Designing a minibinder for a PRD domain-containing protein

A methionine on one of the target's helices offers its flexible, greasy side chain to both of the starting binder's first two helices. The target is a PRD domain-containing protein from Actinomycetes, possibly a single domain of it, and the binder has 64 residues.

Target sequence: MEEELEEKLALRIQLFRESGQVRAEVAEFVEGELRRLARAGLPVSEETAGMLTSHLMMALNRLLNGESLEDPAAGDQMAAELAARPGAVRLARQMSVRAEQALGTAPLPEAETGYLAMHLAVLAQRGPAAGAGEGVREGTPVQQNGEQP

Starting binder: MTPEEEIRELHRRDFLALARWLHRRIGDVEETIRLAQRIFASAFPDVEPPPPEWVREFLREQDR

The two are predicted to dock like this:
Amino acid sequence: MEEELEEKLALRIQLFRESGQVRAEVAEFVEGELRRLARAGLPVSEETAGMLTSHLMMALNRLLNGESLEDPAAGDQMAAELAARPGAVRLARQMSVRAEQALGTAPLPEAETGYLAMHLAVLAQRGPAAGAGEGVREGTPVQQNGEQP
Amino acid sequence: MTPEEEIRELHRRDFLALARWLHRRIGDVEETIRLAQRIFASAFPDVEPPPPEWVREFLREQDR
Repeated sequence: MEEELEEKLALRIQLFRESGQVRAEVAEFVEGELRRLARAGLPVSEETAGMLTSHLMMALNRLLNGESLEDPAAGDQMAAELAARPGAVRLARQMSVRAEQALGTAPLPEAETGYLAMHLAVLAQRGPAAGAGEGVREGTPVQQNGEQP
Repeated sequence: MTPEEEIRELHRRDFLALARWLHRRIGDVEETIRLAQRIFASAFPDVEPPPPEWVREFLREQDR
């Protein structure tokens, strides 16, 4: 039961695929992962997940081509952000495992898994009011009109 | 506009969005730019990122 990706995000994937930037199997895997995130309730769209999409496609395409990603870790500030978001790190590791199985790639380097986790943290923070949205109105399930001008 | 030009515009837009997000979490502009460049170069090693001065101006405008 497949929901369609937001149109602009689908167009981004198509652009990378038709321009020869990534192989079809990489694009298809990433589409599946985006749908998985959407089914989990995350707000997957061009605005929220555009770079996540492109980054994951390019990284996996390079791994599938046998290219080594030798970029060093991004430093203590990224590590601190990831330490505060273990759920995002778990999601990133799970995606990496699924990519290995689906595409036959080498494992993503730790730095790439960290970058992926940063993108997932951005997406999760933009999710439906994860403790900072409309529900903060003293726990009242607001109708959205009661407090707006 | 060619597909290559479309992809370059997309890369620039993506970089600025990443920089904005990092800036709100990190606060330091120069550290933000460095981290954004590392993340960007990991995915797109052959693509030139936006000039740092342009990124600084962009981040200043987003805070206003």

Every structure and outcome here is computed, and none has been confirmed by experiment.

1. The binder's L10 (first helix), A43 (second helix) and F44 (the following loop) rest on the target's R12, H55, and S54 with M58, respectively. Would ordering L10Q+A43H+F44Q give us a better binder? No, a far worse one is predicted. The candidate has no reliable pose. Making these nonpolar positions polar probably spoils their packing, though no single edit can be blamed.

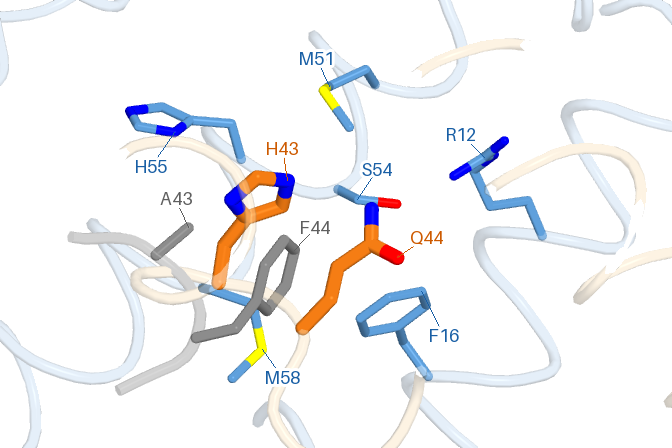
A43H and F44Q near the target's S54, H55 and M58, with old side chains gray, new ones orange and target residues blue. These views use one predicted model apiece and draw its polar contacts as dashes; a bond that most other predictions lack is treated as absent in the text.

2. The binder's R25, on the first helix, meets the target's E81 and Q125 beside the like-charged R85. On the second helix, E31 grazes the target's Q77, while S42 hydrogen-bonds to its E112 and R62 and touches Y115. True or false: R25N+E31H+S42I binds about as well as the start? False; it is predicted to bind worse. N25 hydrogen-bonds to R85 and Q125, and H31 still grazes Q77. I42 reaches the target's D71 but has no hydroxyl for E112, a plausible cost.

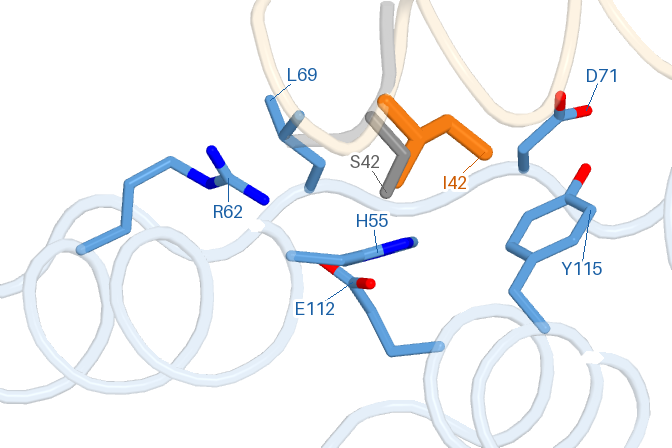
S42I among the target's R62, D71, E112 and Y115.

3. The binder's D14 forms a salt bridge with the target's R12 and touches M51, our methionine. L10 also meets R12, and F44 covers the target's S54 and M58. Would L10E+D14N+F44V disrupt binding? Yes, severely, in the prediction. No dependable pose emerges. Losing the bridging charge, the leucine's packing or the large ring could each contribute.

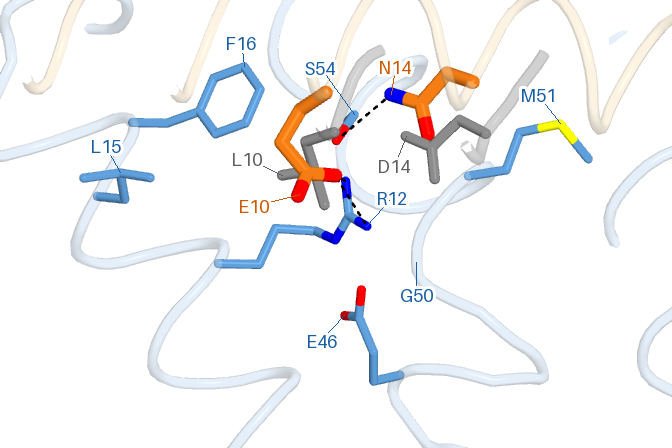
D14N and L10E near the target's R12, L15 and M51.

4. From the binder's second helix, F40 lies against the target's M51. Is F40Y likely to reinforce the interaction? No, it is expected to undermine it. Y40 holds no lasting contact, and the binder's R38 loses its hydrogen bond to the target's A73 backbone. Only a hydroxyl has been added, which suggests that this spot prefers a wholly nonpolar ring.

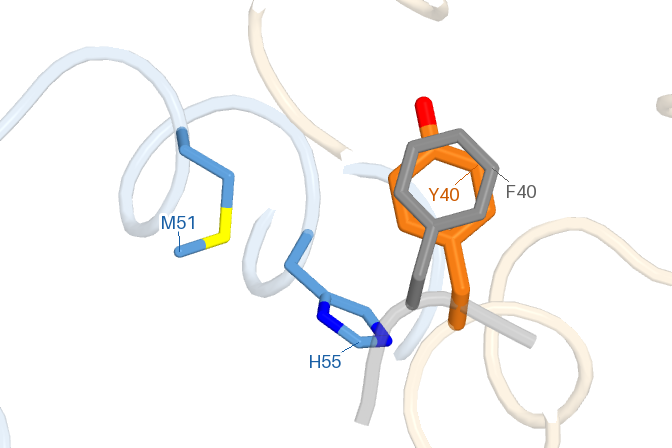
F40Y beside the target's M51 and H55.

5. The binder's L22, on the first helix, brushes the target's M118, and F44 sits on its S54 and M58. What does L22I+F44R do to the strength of the complex? It weakens it greatly, as modelled. No trustworthy pose remains. A charge probably suits the phenylalanine's site poorly, though each replacement of F44 has come with other edits.

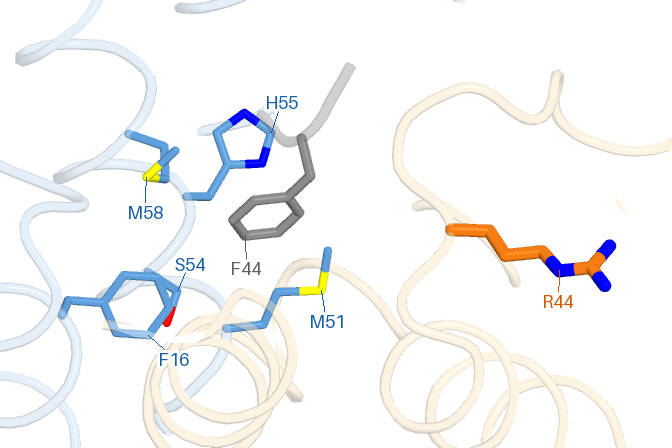
F44R, laid onto the earlier design's pose, near the target's F16, M51, S54 and M58.

6. The binder's D14 pairs with the target's R12, R25 meets its E81 and Q125, and A43 touches its H55. Can we check whether D14L+R25I+A43S gives the target a stronger partner? It gives a far weaker one, by prediction. Without a credible pose we can only suspect the lost salt bridge, as in the other candidate lacking D14.

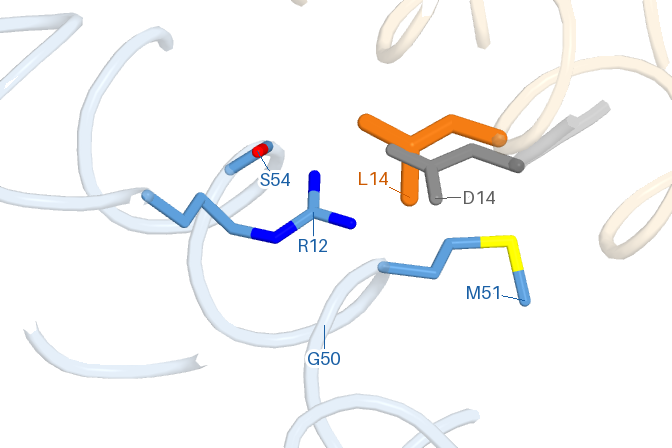
D14L near the target's R12 and M51.

7. On the binder's first helix, P3 skims the target's L15 and A17 has no regular partner. Would ordering P3D+A17L give us a better binder? Yes, a better one is predicted, and it becomes the best design so far. D3 settles against the target's L15 and S19, and L17 grazes its E47. The binder's R20 gains a salt bridge to E47, and W21 reaches the target's Q125. The helix may sit more snugly, through either edit or both.

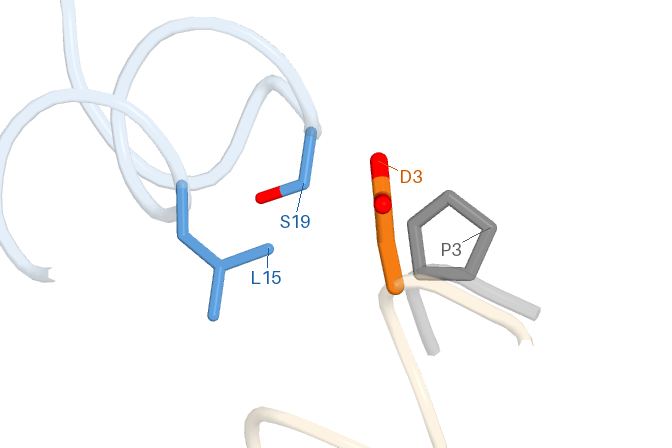
P3D beside the target's L15 and S19.

8. The binder's R13, on the first helix, forms a salt bridge with the target's E46 but lies near its positive R12. True or false: R13D binds about as well as the best design so far? False; predicted binding is far worse. D13 keeps no stable contact. Pairing with E46 apparently outweighs any repulsion from R12, and aspartate may be repelled by E46 in turn.

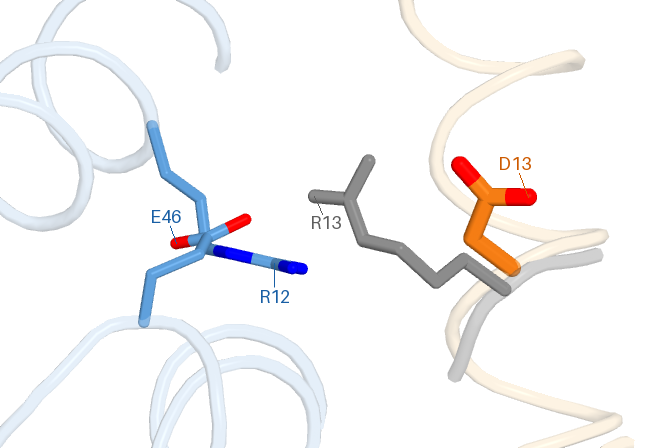
R13D near the target's R12 and E46.

9. The binder's W21 covers the target's A121, V122 and Q125, R25 now forms a salt bridge with its E81, and A43 meets its H55 and R62. Would W21L+R25K+A43S disrupt binding? Yes, modelled binding is weaker. L21 touches V122 and the target's R126, K25 loses E81, and S43 hydrogen-bonds to H55. The binder's S42 loses its bonds to H55 and E112, and R20 its bridge to E47. Those losses may outweigh the gains.

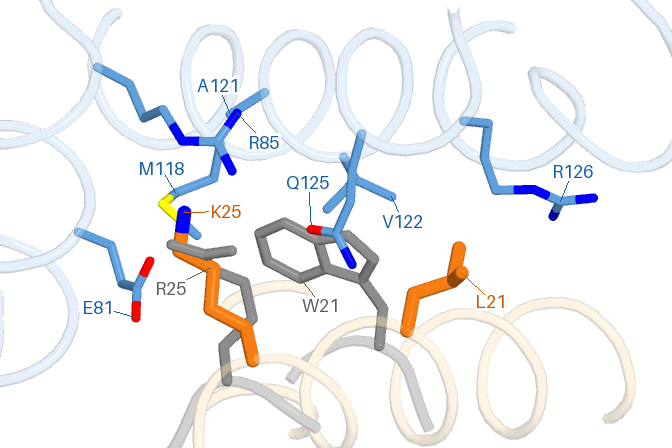
W21L and R25K near the target's E81, R85, V122 and Q125.

10. The binder's R38, on the second helix, leans on the target's A74, with W21 and A43 placed as before. Is W21N+R38I+A43R likely to reinforce the interaction? No, it is predicted to undermine it badly. There is no firm pose to read, but arginine may be too bulky for the alanine's place against the target's H55.

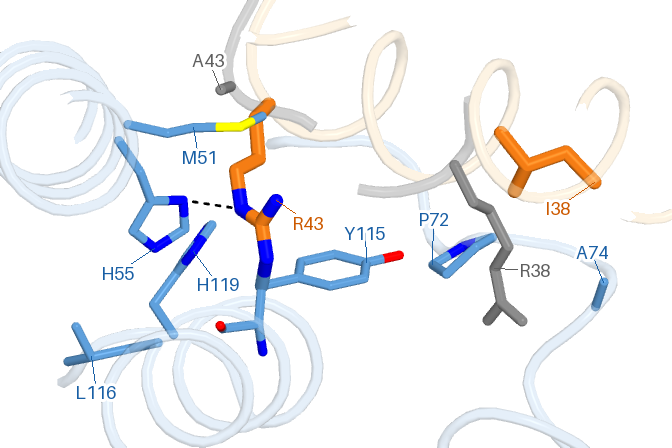
A43R and R38I near the target's H55, A74 and Y115.

11. The binder's loop residue P45 touches the target's L69, while R25 pairs with its E81 and A43 abuts its H55. What does R25L+A43Q+P45Y do to the strength of the complex? The computed complex is much weaker. L25 meets the target's R85, V122 and Q125, and Q43 hydrogen-bonds to H55. However, Y45 leaves L69, the binder's S42 loses E112, and W21 shifts toward the target's E47 and T48. Larger residues around the loop may unseat the binder.

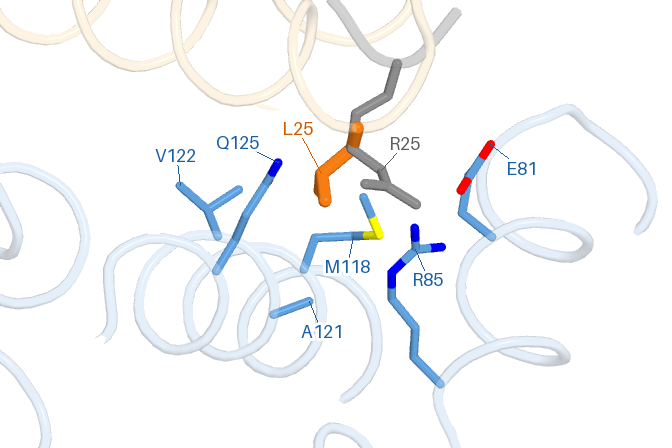
R25L near the target's R85, V122 and Q125.

12. The binder's W21 still lies across the target's A121, V122 and Q125, and R25 sits by its E81 and R85. Does W21G+R25L give the target a stronger partner? Yes, by prediction, and both edits are carried forward. G21 makes only glancing contact, while L25 nestles against R85, A121 and Q125. The binder's L22, I26 and I39 gain the target's V122, E81 and H119, respectively. Shedding bulk and a repelling charge may allow a closer fit. Since R25L also appears in the previous candidate, its company evidently matters.

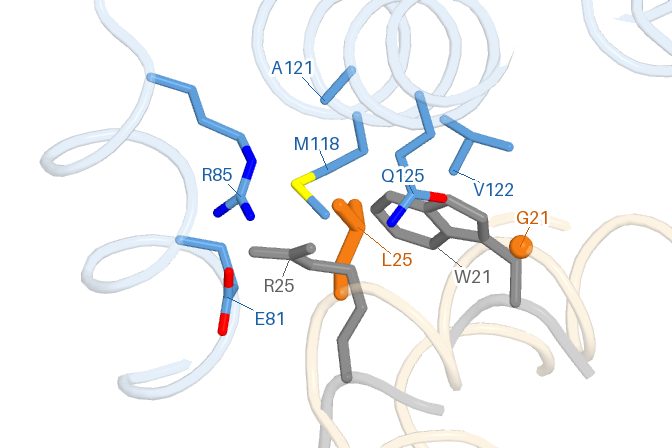
R25L and W21G near the target's R85, A121, V122 and Q125.

13. The binder's E6, on the first helix, touches the target's L15, while F58, on the third, has no consistent contact. Would ordering E6Q+F58Y give us a better binder? No, an equivalent one is predicted, so the pair is not kept. Q6 still touches L15 and Y58 stays unengaged, suggesting that this contact needs no charge.

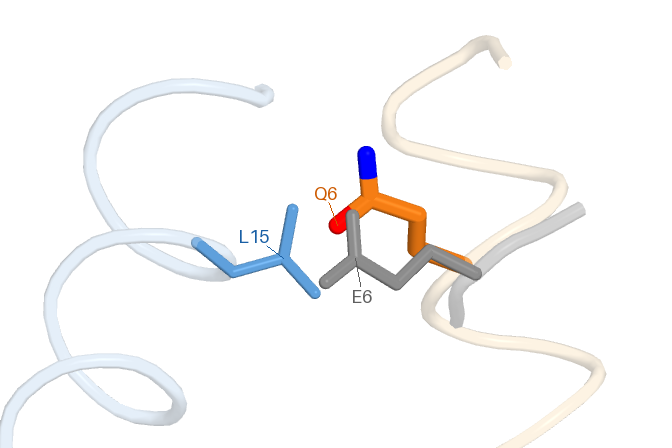
E6Q beside the target's L15.

14. The binder's L16 (first helix), W54 and F58 (both third helix) all lack persistent contact with the target. True or false: L16F+W54E+F58Y binds about as well as the best design so far? False; it is predicted to bind better, and all three edits stay. None of the new side chains engages the target, so the contacts do not explain the gain.

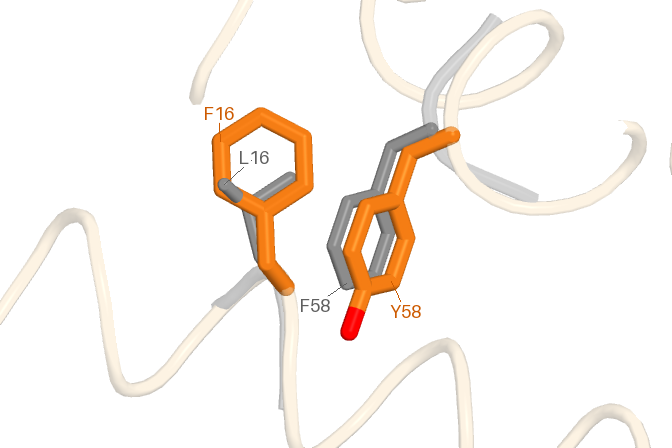
L16F and F58Y on the binder, with no target residue close enough to draw.

15. On the binder's first helix, R20 pairs with the target's E47 and R24 touches its Q125, both near its positive R126. Would R20G+R24K disrupt binding? No, predicted binding looks undisturbed, and the best design so far stands. G20 gives up E47, K24 keeps Q125, and backbone hydrogen bonds link K24 to Q125 and the binder's L17 to R126. These bonds and reduced repulsion may offset the lost bridge.

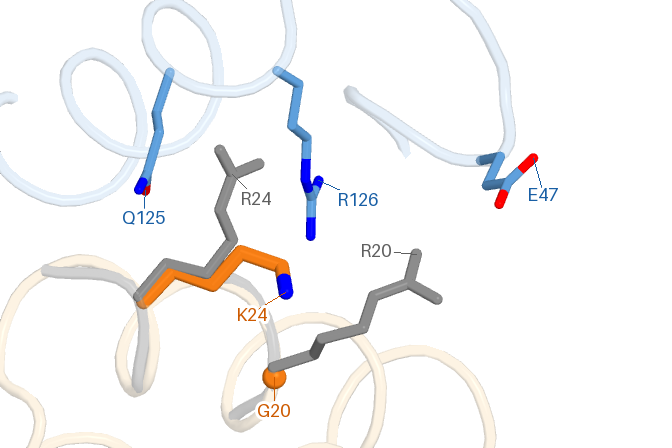
R24K and R20G near the target's E47, Q125 and R126.

16. The binder's H11, on the first helix, only brushes the target's F16. Is H11Q likely to reinforce the interaction? Yes, reinforcement is predicted, and the edit is kept. Q11 has no lasting contact itself. Farther away, the binder's S42 regains a hydrogen bond to the target's H55, while A43 loses its backbone bond to R62. The benefit may be indirect, and the contacts leave its cause unclear.

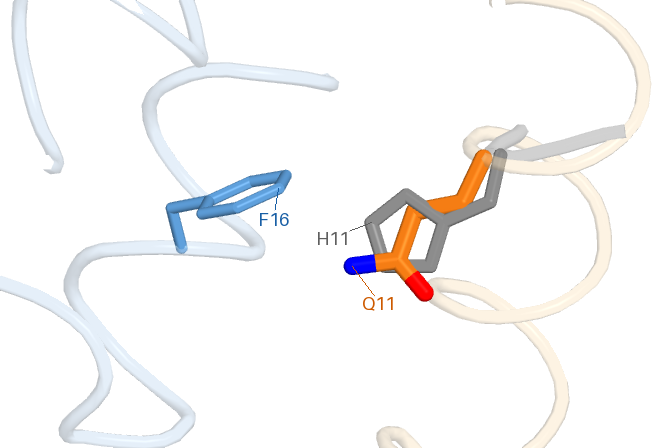
H11Q beside the target's F16.

The best design overall carries P3D+H11Q+L16F+A17L+W21G+R25L+W54E+F58Y. It is predicted to bind far better than the start, with a confidently modelled interface.

Final binder: MTDEEEIRELQRRDFFLLARGLHRLIGDVEETIRLAQRIFASAFPDVEPPPPEEVREYLREQDR

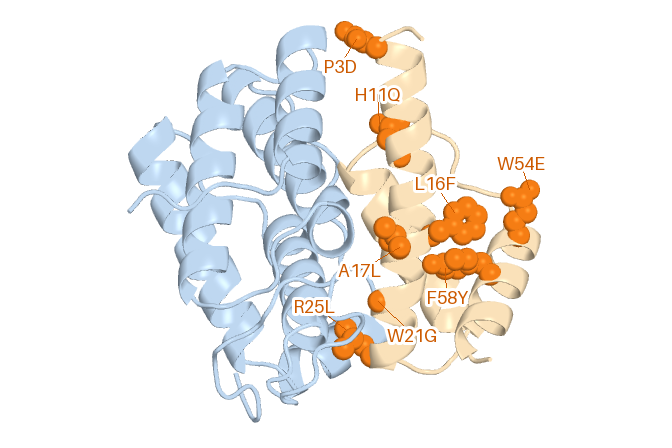
The whole final complex, with the target pale blue, the binder pale orange and side chains that differ from the start as orange spheres.

So what does this target want? The predictions favor nonpolar cover for its M51, supplied by the binder's L18, F40 and F44, with even an added hydroxyl unwelcome at position 40. They favor the binder's R13 opposite the target's E46 and, on less direct evidence, D14 opposite its R12. The bridge from the binder's R20 looks dispensable.

Near the target's H55 and E112, they favor small binder residues: serine at 42 for hydrogen bonds and alanine at 43. Toward the target's R85, A121 and Q125, they favor leucine at binder position 25 together with glycine at 21. They argue against reversing the charge at 13 and, from combined edits only, against removing the acid at 14, enlarging 43 or replacing the ring at 44.